Side-chain changes in a nanobody designed against a SusE domain protein

The target, a SusE outer membrane protein domain-containing protein from Flavobacteriia, has the sequence: MSKYNYTLFLLLFLIISCQEIINEENISNDTIQLLAPTNDAILATKQKISFNWEFLSGATNYQLQIATPNFAAANQIVLDTLIGGNDFAVDSLAAKSYEWRVKGFNSAFETAYTSNAFSVE

The starting nanobody has the sequence: QVQLVESGGGLVQPGGSLRLSCAASGSLDNILVTGWYRQAPGEQRESVASMFSNGIIIYADSVKGRFTISRDNAKNTVALQMNSLKPEDTAVYYCHARELGFEPSKIYWGQGTQVTVSS

The predicted pose of the binder on its target:
């Protein structure tokens, strides 16, 4: 057996050990899957709006944000809240264009935001 | 320029108790989570207790039922009550916080306080 196999195995072991410095799942490269409203959805005024996304293993909380018309050029951040589950509902929204986004957290790591656009008419 | 400062560490016999405290040297606005990590010599740093701004509290399995995290909003401090201490709890304990409003969120660490559980 080649001594190079032990050297490679030792290097791989050290790399794995560095990744375990913090006792939390490293979710920083994971993506939140948004379910509803779907991208570019058109919703009616004066109705309850439910925001739903898939559970991410390793996340204990999520941040849900809503902006109008979008986050890049926001006139208003309509909602900014920390959610322990994977859904949230608002009573209604005014007739405008919106963007909503979610990121997941644990104590040590977080995902990037994932966003969908929608409008209320 | 916020700094986290731990206090309350020390030497204690097995079965004893200690209370750690963490104070911020400035104002931390928009806190996502605050809590405690620990690191024993030659070991990886591990999460011990976390308190999220929405009231969710998470403990490591190894400390559940023995440790309690709490917050004193009047004093702007976070505490860790450690009961029924074991030699395995010997470590440097670090206060930790994450502040929203940055992408990614901004992380703060204290300098650590030593806890030693020994006969």
């Amino acid at each position: 057996m080649s001594k190079y196999n032990y050297t490679l195995f030792l290097l791989l072991f050290l790399i794995i050990s560095c990744q375990e410095i913090i006792n939390e799942e490293n979710i920083s490269n994971d993506t939140i899957q948004l379910l509803a409203p779907t991208n570019d959805a058109i919703l009616a005024t004066k109705q309850k709006i439910s925001f739903n996304w898939e559970f991410l293993s390793g996340a204990t909380n999520y941040q849900l944000q809503i902006a109008t018309p979008n986050f890049a050029a926001a006139n208003q951040i309509v909602l900014d809240t920390l959610i322990g589950g994977n859904d949230f509902a608002v009573d209604s929204l005014a007739a405008k264009s919106y963007e909503w986004r979610v990121k997941g957290f644990n104590s040590a790591f977080e995902t990037a935001y994932t966003s969908n656009a929608f409008s209320v008419e | 320029q916020v700094q986290l400062v731990e206090s309350g560490g020390g030497l204690v016999q097995p079965g004893g108790s200690l209370r750690l405290s963490c104070a911020a040297s400035g104002s931390l606005d928009n806190i996502l989570v605050t809590g405690w990590y620990r690191q024993a010599p030659g070991e990886q740093r591990e999460s011990v207790a976390s308190m999220f701004s929405n009231g969710i509290i998470i403990y490591a399995d190894s400390v559940k039922g023995r440790f309690t995290i709490s917050r004193d909003n009047a004093k702007n401090t976070v505490a860790l009550q450690m009961n029924s201490l074991k030699p395995e709890d010997t470590a440097v304990y670090y206060c930790h916080a994450r502040e929203l409003g940055f992408e990614p969120s901004k992380i703060y660490w204290g300098q650590g306080t030593q806890v030693t559980v020994s006969s």

The site combines target strands bearing N61, Q63, L82, K103 and F105 with two loop segments, N106 to E110 and E20 to E24. The nanobody meets the strands and the first segment mainly through its CDR loops, and the second through its framework. Numbering is sequential along each chain, not by an antibody scheme. All structures and binding effects are computed, and none is measured. Each mutant is compared with the parent sequence, the best design up to that point.

S53W+L100Q is predicted to impair binding severely. In the parent, CDR2 residue S53 only grazes target L82, and CDR3 residue L100 grazes target Q63. The mutant adds bulk at one position and polarity at the other, and yields no reliable model of the complex, so the two effects cannot be separated.

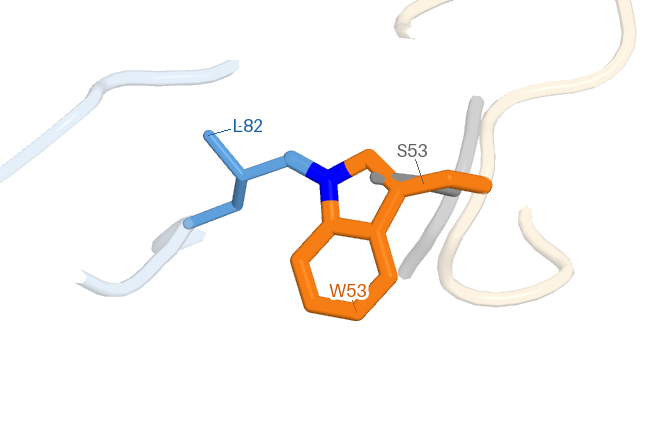
S53W beside target L82, with the old side chain in gray, the new one in orange and target residues in blue. Only one of the repeated predictions is pictured each time, with dashes for its possible hydrogen bonds; some don't hold up in repeat predictions, and the text doesn't count them.

R98F+E103Y ranks far lower than the parent sequence. These CDR3 mutations replace charged residues with aromatics, giving up the salt bridges from R98 to target E110 and from E103 to target K103. No dependable pose emerges, and either mutation could be responsible.

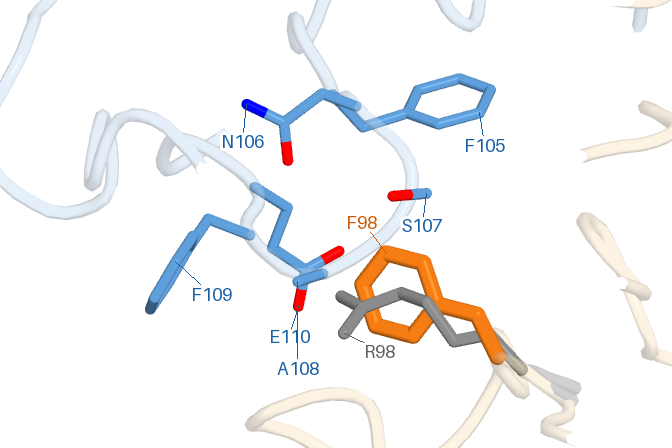
R98F with target residues F105 to E110.

F52W is predicted to improve binding. In CDR2, F52 rests against target N61 and N106, and the larger indole keeps these contacts while extending to target F105 and S107, probably covering the surface more fully. Framework Y37 also gains hydrogen bonds to target E24 and the A108 backbone, although binder V33 and S47 lose some packing. F52W enters the parent sequence.

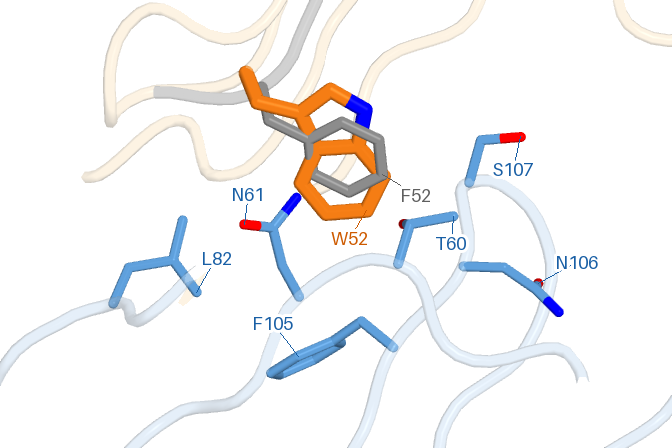
F52W among target T60, N61, L82, F105, N106 and S107.

With R98L, computed binding goes down. The parent's arginine now hydrogen bonds to the backbone of target N106, A108 and F109 and pairs with target E110. Leucine is shorter, branched and nonpolar, and merely brushes this loop without replacing those interactions.

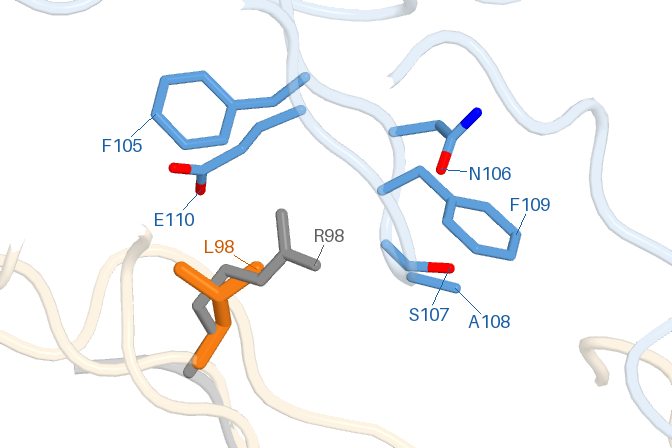
R98L next to the target segment from F105 to E110.

R98P scores far below the parent sequence, and the mutant cannot be placed on the target with confidence. Proline has none of arginine's reach toward the target loop, and its ring may also distort the base of CDR3.

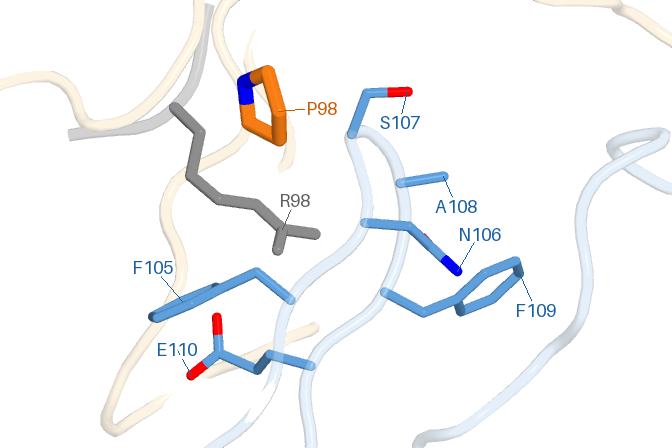
R98P laid onto the parent's pose, with target F105 to E110.

H96S is predicted to bind worse. At the start of CDR3, H96 lies against target S107 and hydrogen bonds to its backbone. Serine appears too short to do either and has no stable contact. Binder Y37 also shifts its hydrogen bonds from target E24 and A108 to the S107 backbone.

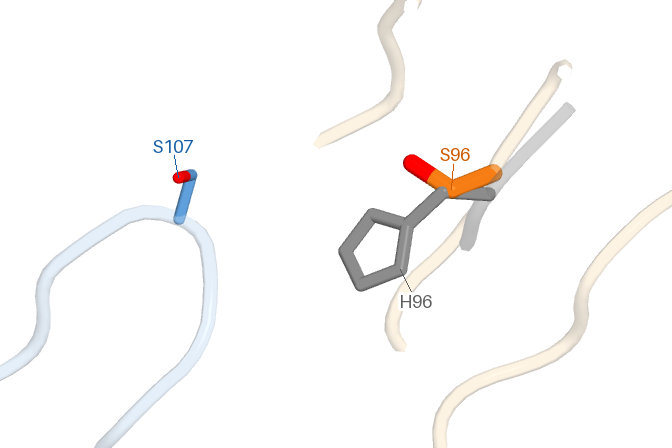
H96S and target S107.

Computed binding goes down sharply with S105K. CDR3 residue S105 hydrogen bonds to target E110 through both its backbone and its hydroxyl. Lysine might seem a natural partner for glutamate, but no credible pose results, suggesting that a long side chain does not fit here.

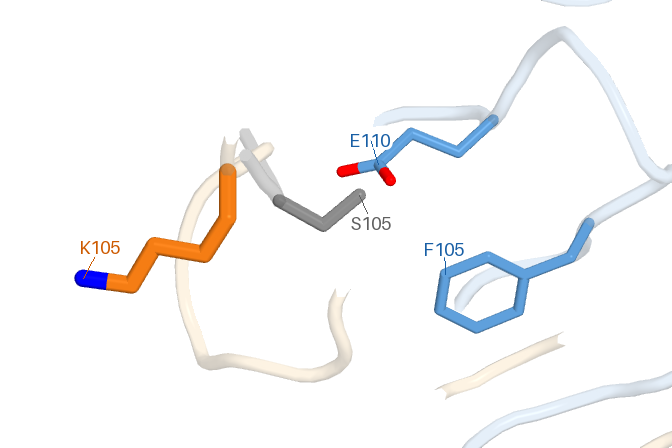
S105K near target F105 and E110.

R98K+P104D ranks higher than the parent sequence. K98 retains the salt bridge to target E110 and the hydrogen bonds to the backbone of target N106 and F109. Where P104 simply leaned on target E110, D104 forms a salt bridge with target K103, taking over from binder E103, though it sits near the like charge of E110. Binder L100 also settles against target Q63. Both mutations are carried forward with F52W, and this comparison alone cannot divide the credit.

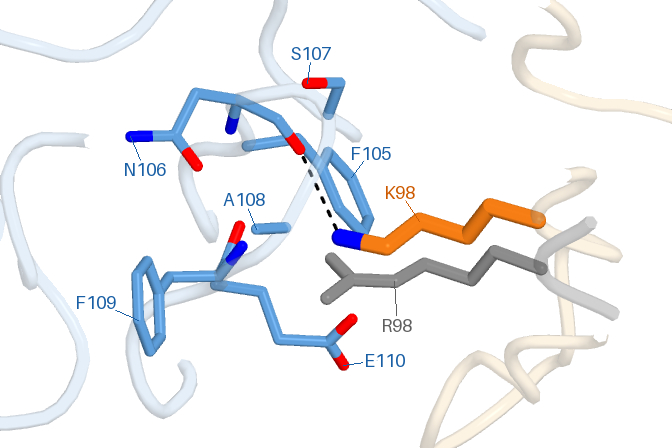
R98K alongside target F105 to E110.

F102L is predicted to impair binding. In the current parent, CDR3 residue F102 packs against target Q65, F71 and I77, while its backbone hydrogen bonds to target Q65 and Y113. Leucine makes only glancing contact, and neighbouring G101 loses its backbone hydrogen bond to target Q63. The broad ring probably anchors this stretch of the loop.

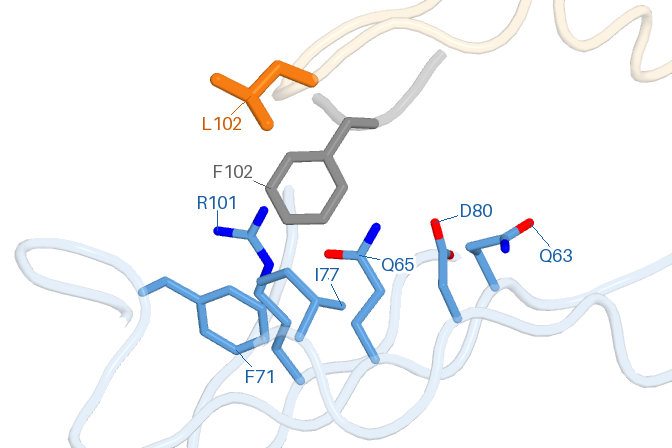
F102L with target Q63, Q65, F71, I77, D80 and R101.

E103Q leaves computed binding essentially unchanged. Binder E103 now forms a salt bridge with target R101. Glutamine substitutes a hydrogen bond, keeps the backbone bond to target K103 and adds packing on target Y113, so the charge seems dispensable. The parent retains E103.

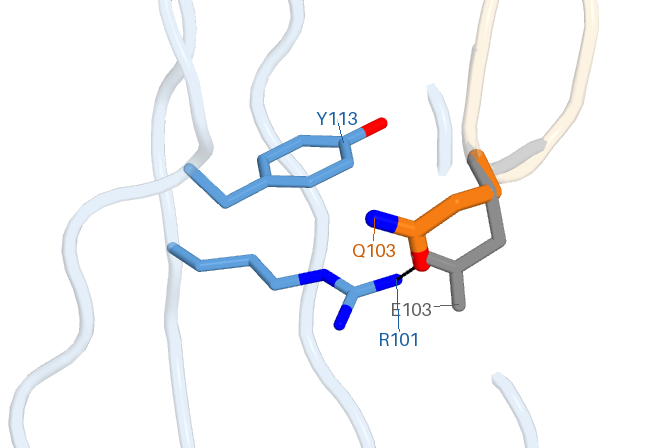
E103Q between target R101 and Y113.

K98V+D104Q is predicted to bind much worse. The salt bridges to target E110 and K103 both disappear, as do the lysine's hydrogen bonds to the target backbone. The short valine and neutral glutamine only skim the surface, and the share of each in the loss is unresolved.

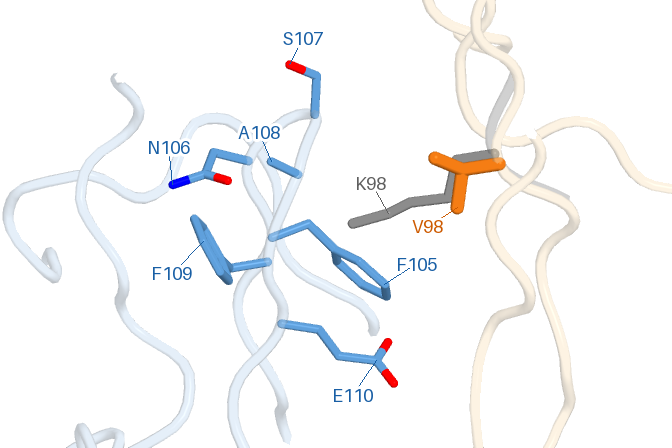
K98V facing target F105 to E110.

S105N ranks far lower. Asparagine preserves the hydrogen bonds to target E110 and even packs against it, so the local contacts do not explain the result. Elsewhere, binder D104 loses its salt bridge to target K103, and binder L100 moves from target F105 to L82. As with lysine, a side chain larger than serine may displace CDR3.

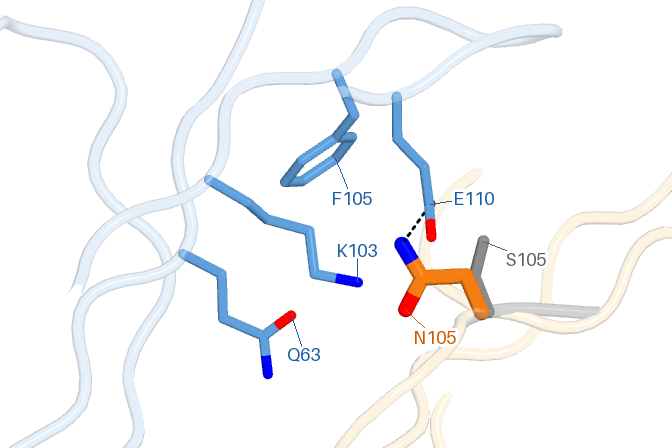
S105N with target Q63, K103, F105 and E110.

For L100S+F102N, computed binding goes down steeply, and no trustworthy pose remains. The parent sets L100 against target Q63 and F105, and F102 against target Q65, F71 and I77. Smaller polar residues at both positions presumably strip CDR3 of much of its hydrophobic grip.

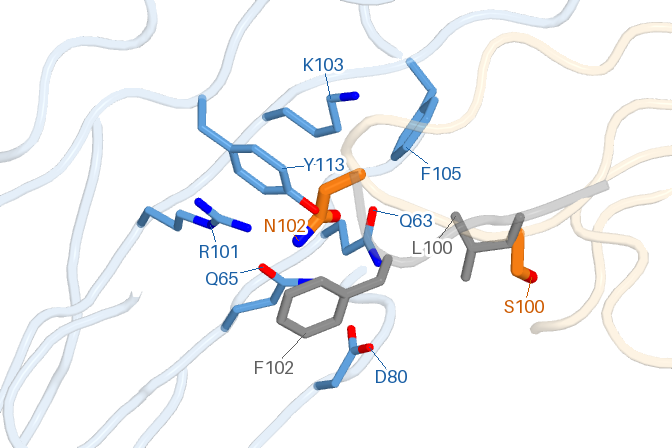
L100S+F102N laid onto the parent's pose, with target Q63, Q65, D80, R101, K103, F105 and Y113.

L32M ranks about level with the parent sequence. In CDR1, methionine packs against target L82 and F105 just as leucine does, so this nonpolar patch appears to accept either shape. L32 stays.

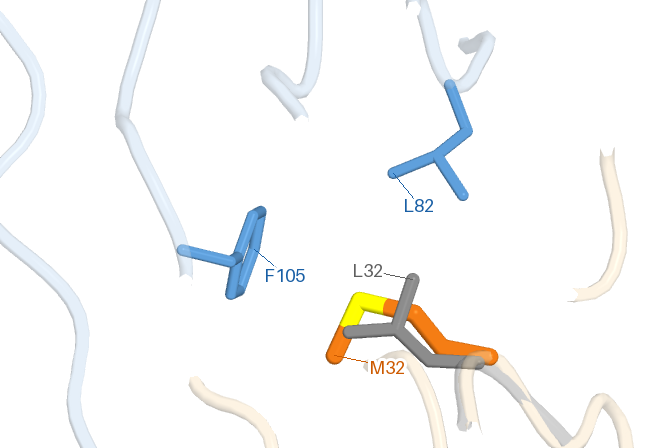
L32M against target L82 and F105.

K98R+F102L scores far below the parent sequence. Arginine engages the target loop extensively and pairs with E110, but L102 abandons the packing on target Q65, F71 and I77, and binder G101 again lets go of target Q63. The drop exceeds that of F102L alone, hinting that lysine suits position 98 better in this setting despite arginine's wider contacts.

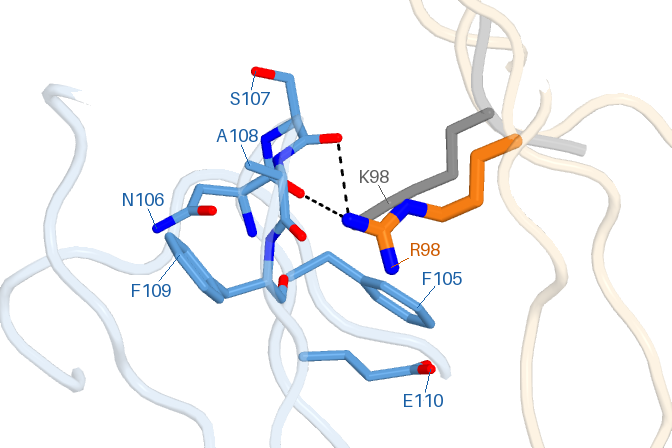
K98R beside target F105 to E110.

The reversion D104P is predicted to bind worse. Proline returns to packing on target E110, and binder E103 resumes the salt bridge with target K103. Binder L100, G101 and F102 lose contacts with target Q63 and Q65. This isolates a contribution from D104, which may help seat the preceding loop residues as well as pairing with K103.

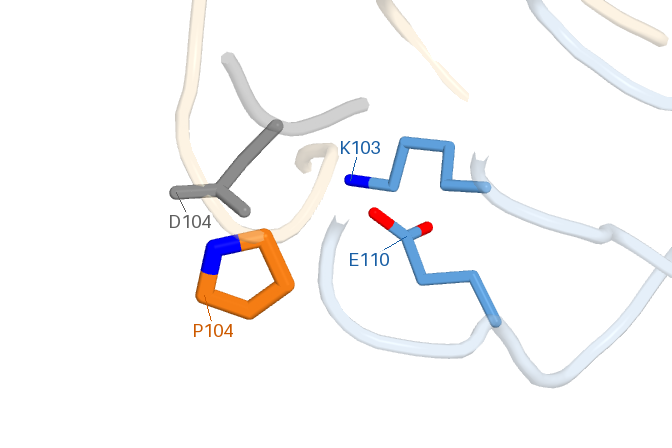
D104P with target K103 and E110.

L100A is predicted to impair binding greatly. Alanine cannot span the distance to target Q63 and F105 as leucine does, and keeps no lasting contact. Binder K98 and G101 also lose hydrogen bonds, which suggests that the leucine supports the loop on either side.

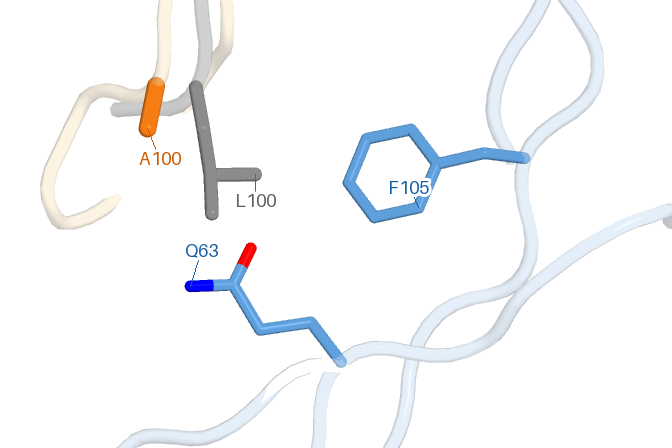
L100A near target Q63 and F105.

S53T+K98M scores about the same as the parent sequence and is not adopted. T53, like serine, hardly meets target L82. M98 trades lysine's salt bridge and hydrogen bonds for packing on target F105 and A108. Unless the threonine masks a loss, a long, flexible side chain can serve at position 98 without a charge.

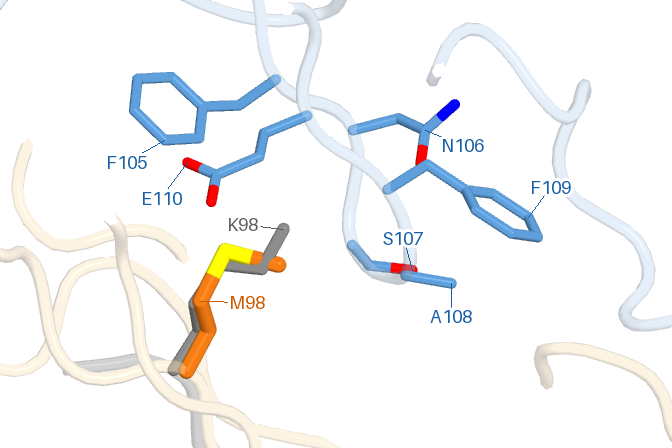
K98M with target F105 to E110.

The best design is F52W+R98K+P104D, which ranks far higher than the starting nanobody in predicted binding and has a confidently modelled interface. Its sequence is: QVQLVESGGGLVQPGGSLRLSCAASGSLDNILVTGWYRQAPGEQRESVASMWSNGIIIYADSVKGRFTISRDNAKNTVALQMNSLKPEDTAVYYCHAKELGFEDSKIYWGQGTQVTVSS

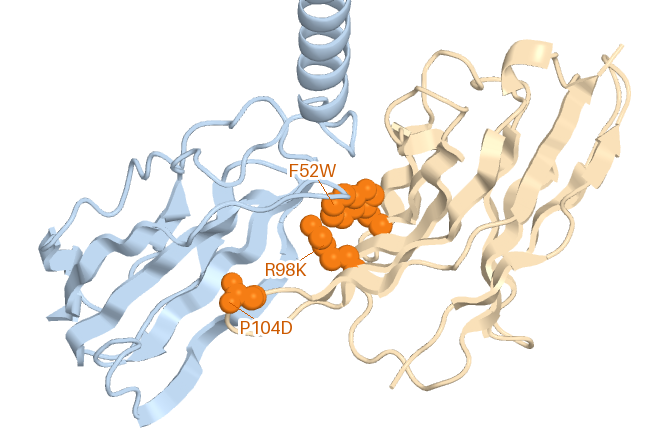
The final complex, with the target in pale blue, the binder in pale orange and side chains that differ from the start as orange spheres.

The predictions favor substantial hydrophobic side chains at three binder positions: tryptophan at 52 over target N61 and F105 to S107, leucine at 100 against target Q63 and F105, and phenylalanine at 102 against target Q65, F71 and I77. Around these, they favor histidine at 96 for the target S107 backbone, aspartate at 104 for target K103, and a small serine at 105 for target E110. Position 98 appears to need a long, unbranched side chain that reaches the target's N106 to E110 loop, with lysine preferred or matched by methionine in the one pairing tried. There is latitude for methionine at 32 and glutamine at 103. The changes to avoid are shrinking the side chains at 96, 100 or 102, placing proline or a branched residue at 98, returning to proline at 104, and enlarging 105, even when the new charge looks complementary to the target.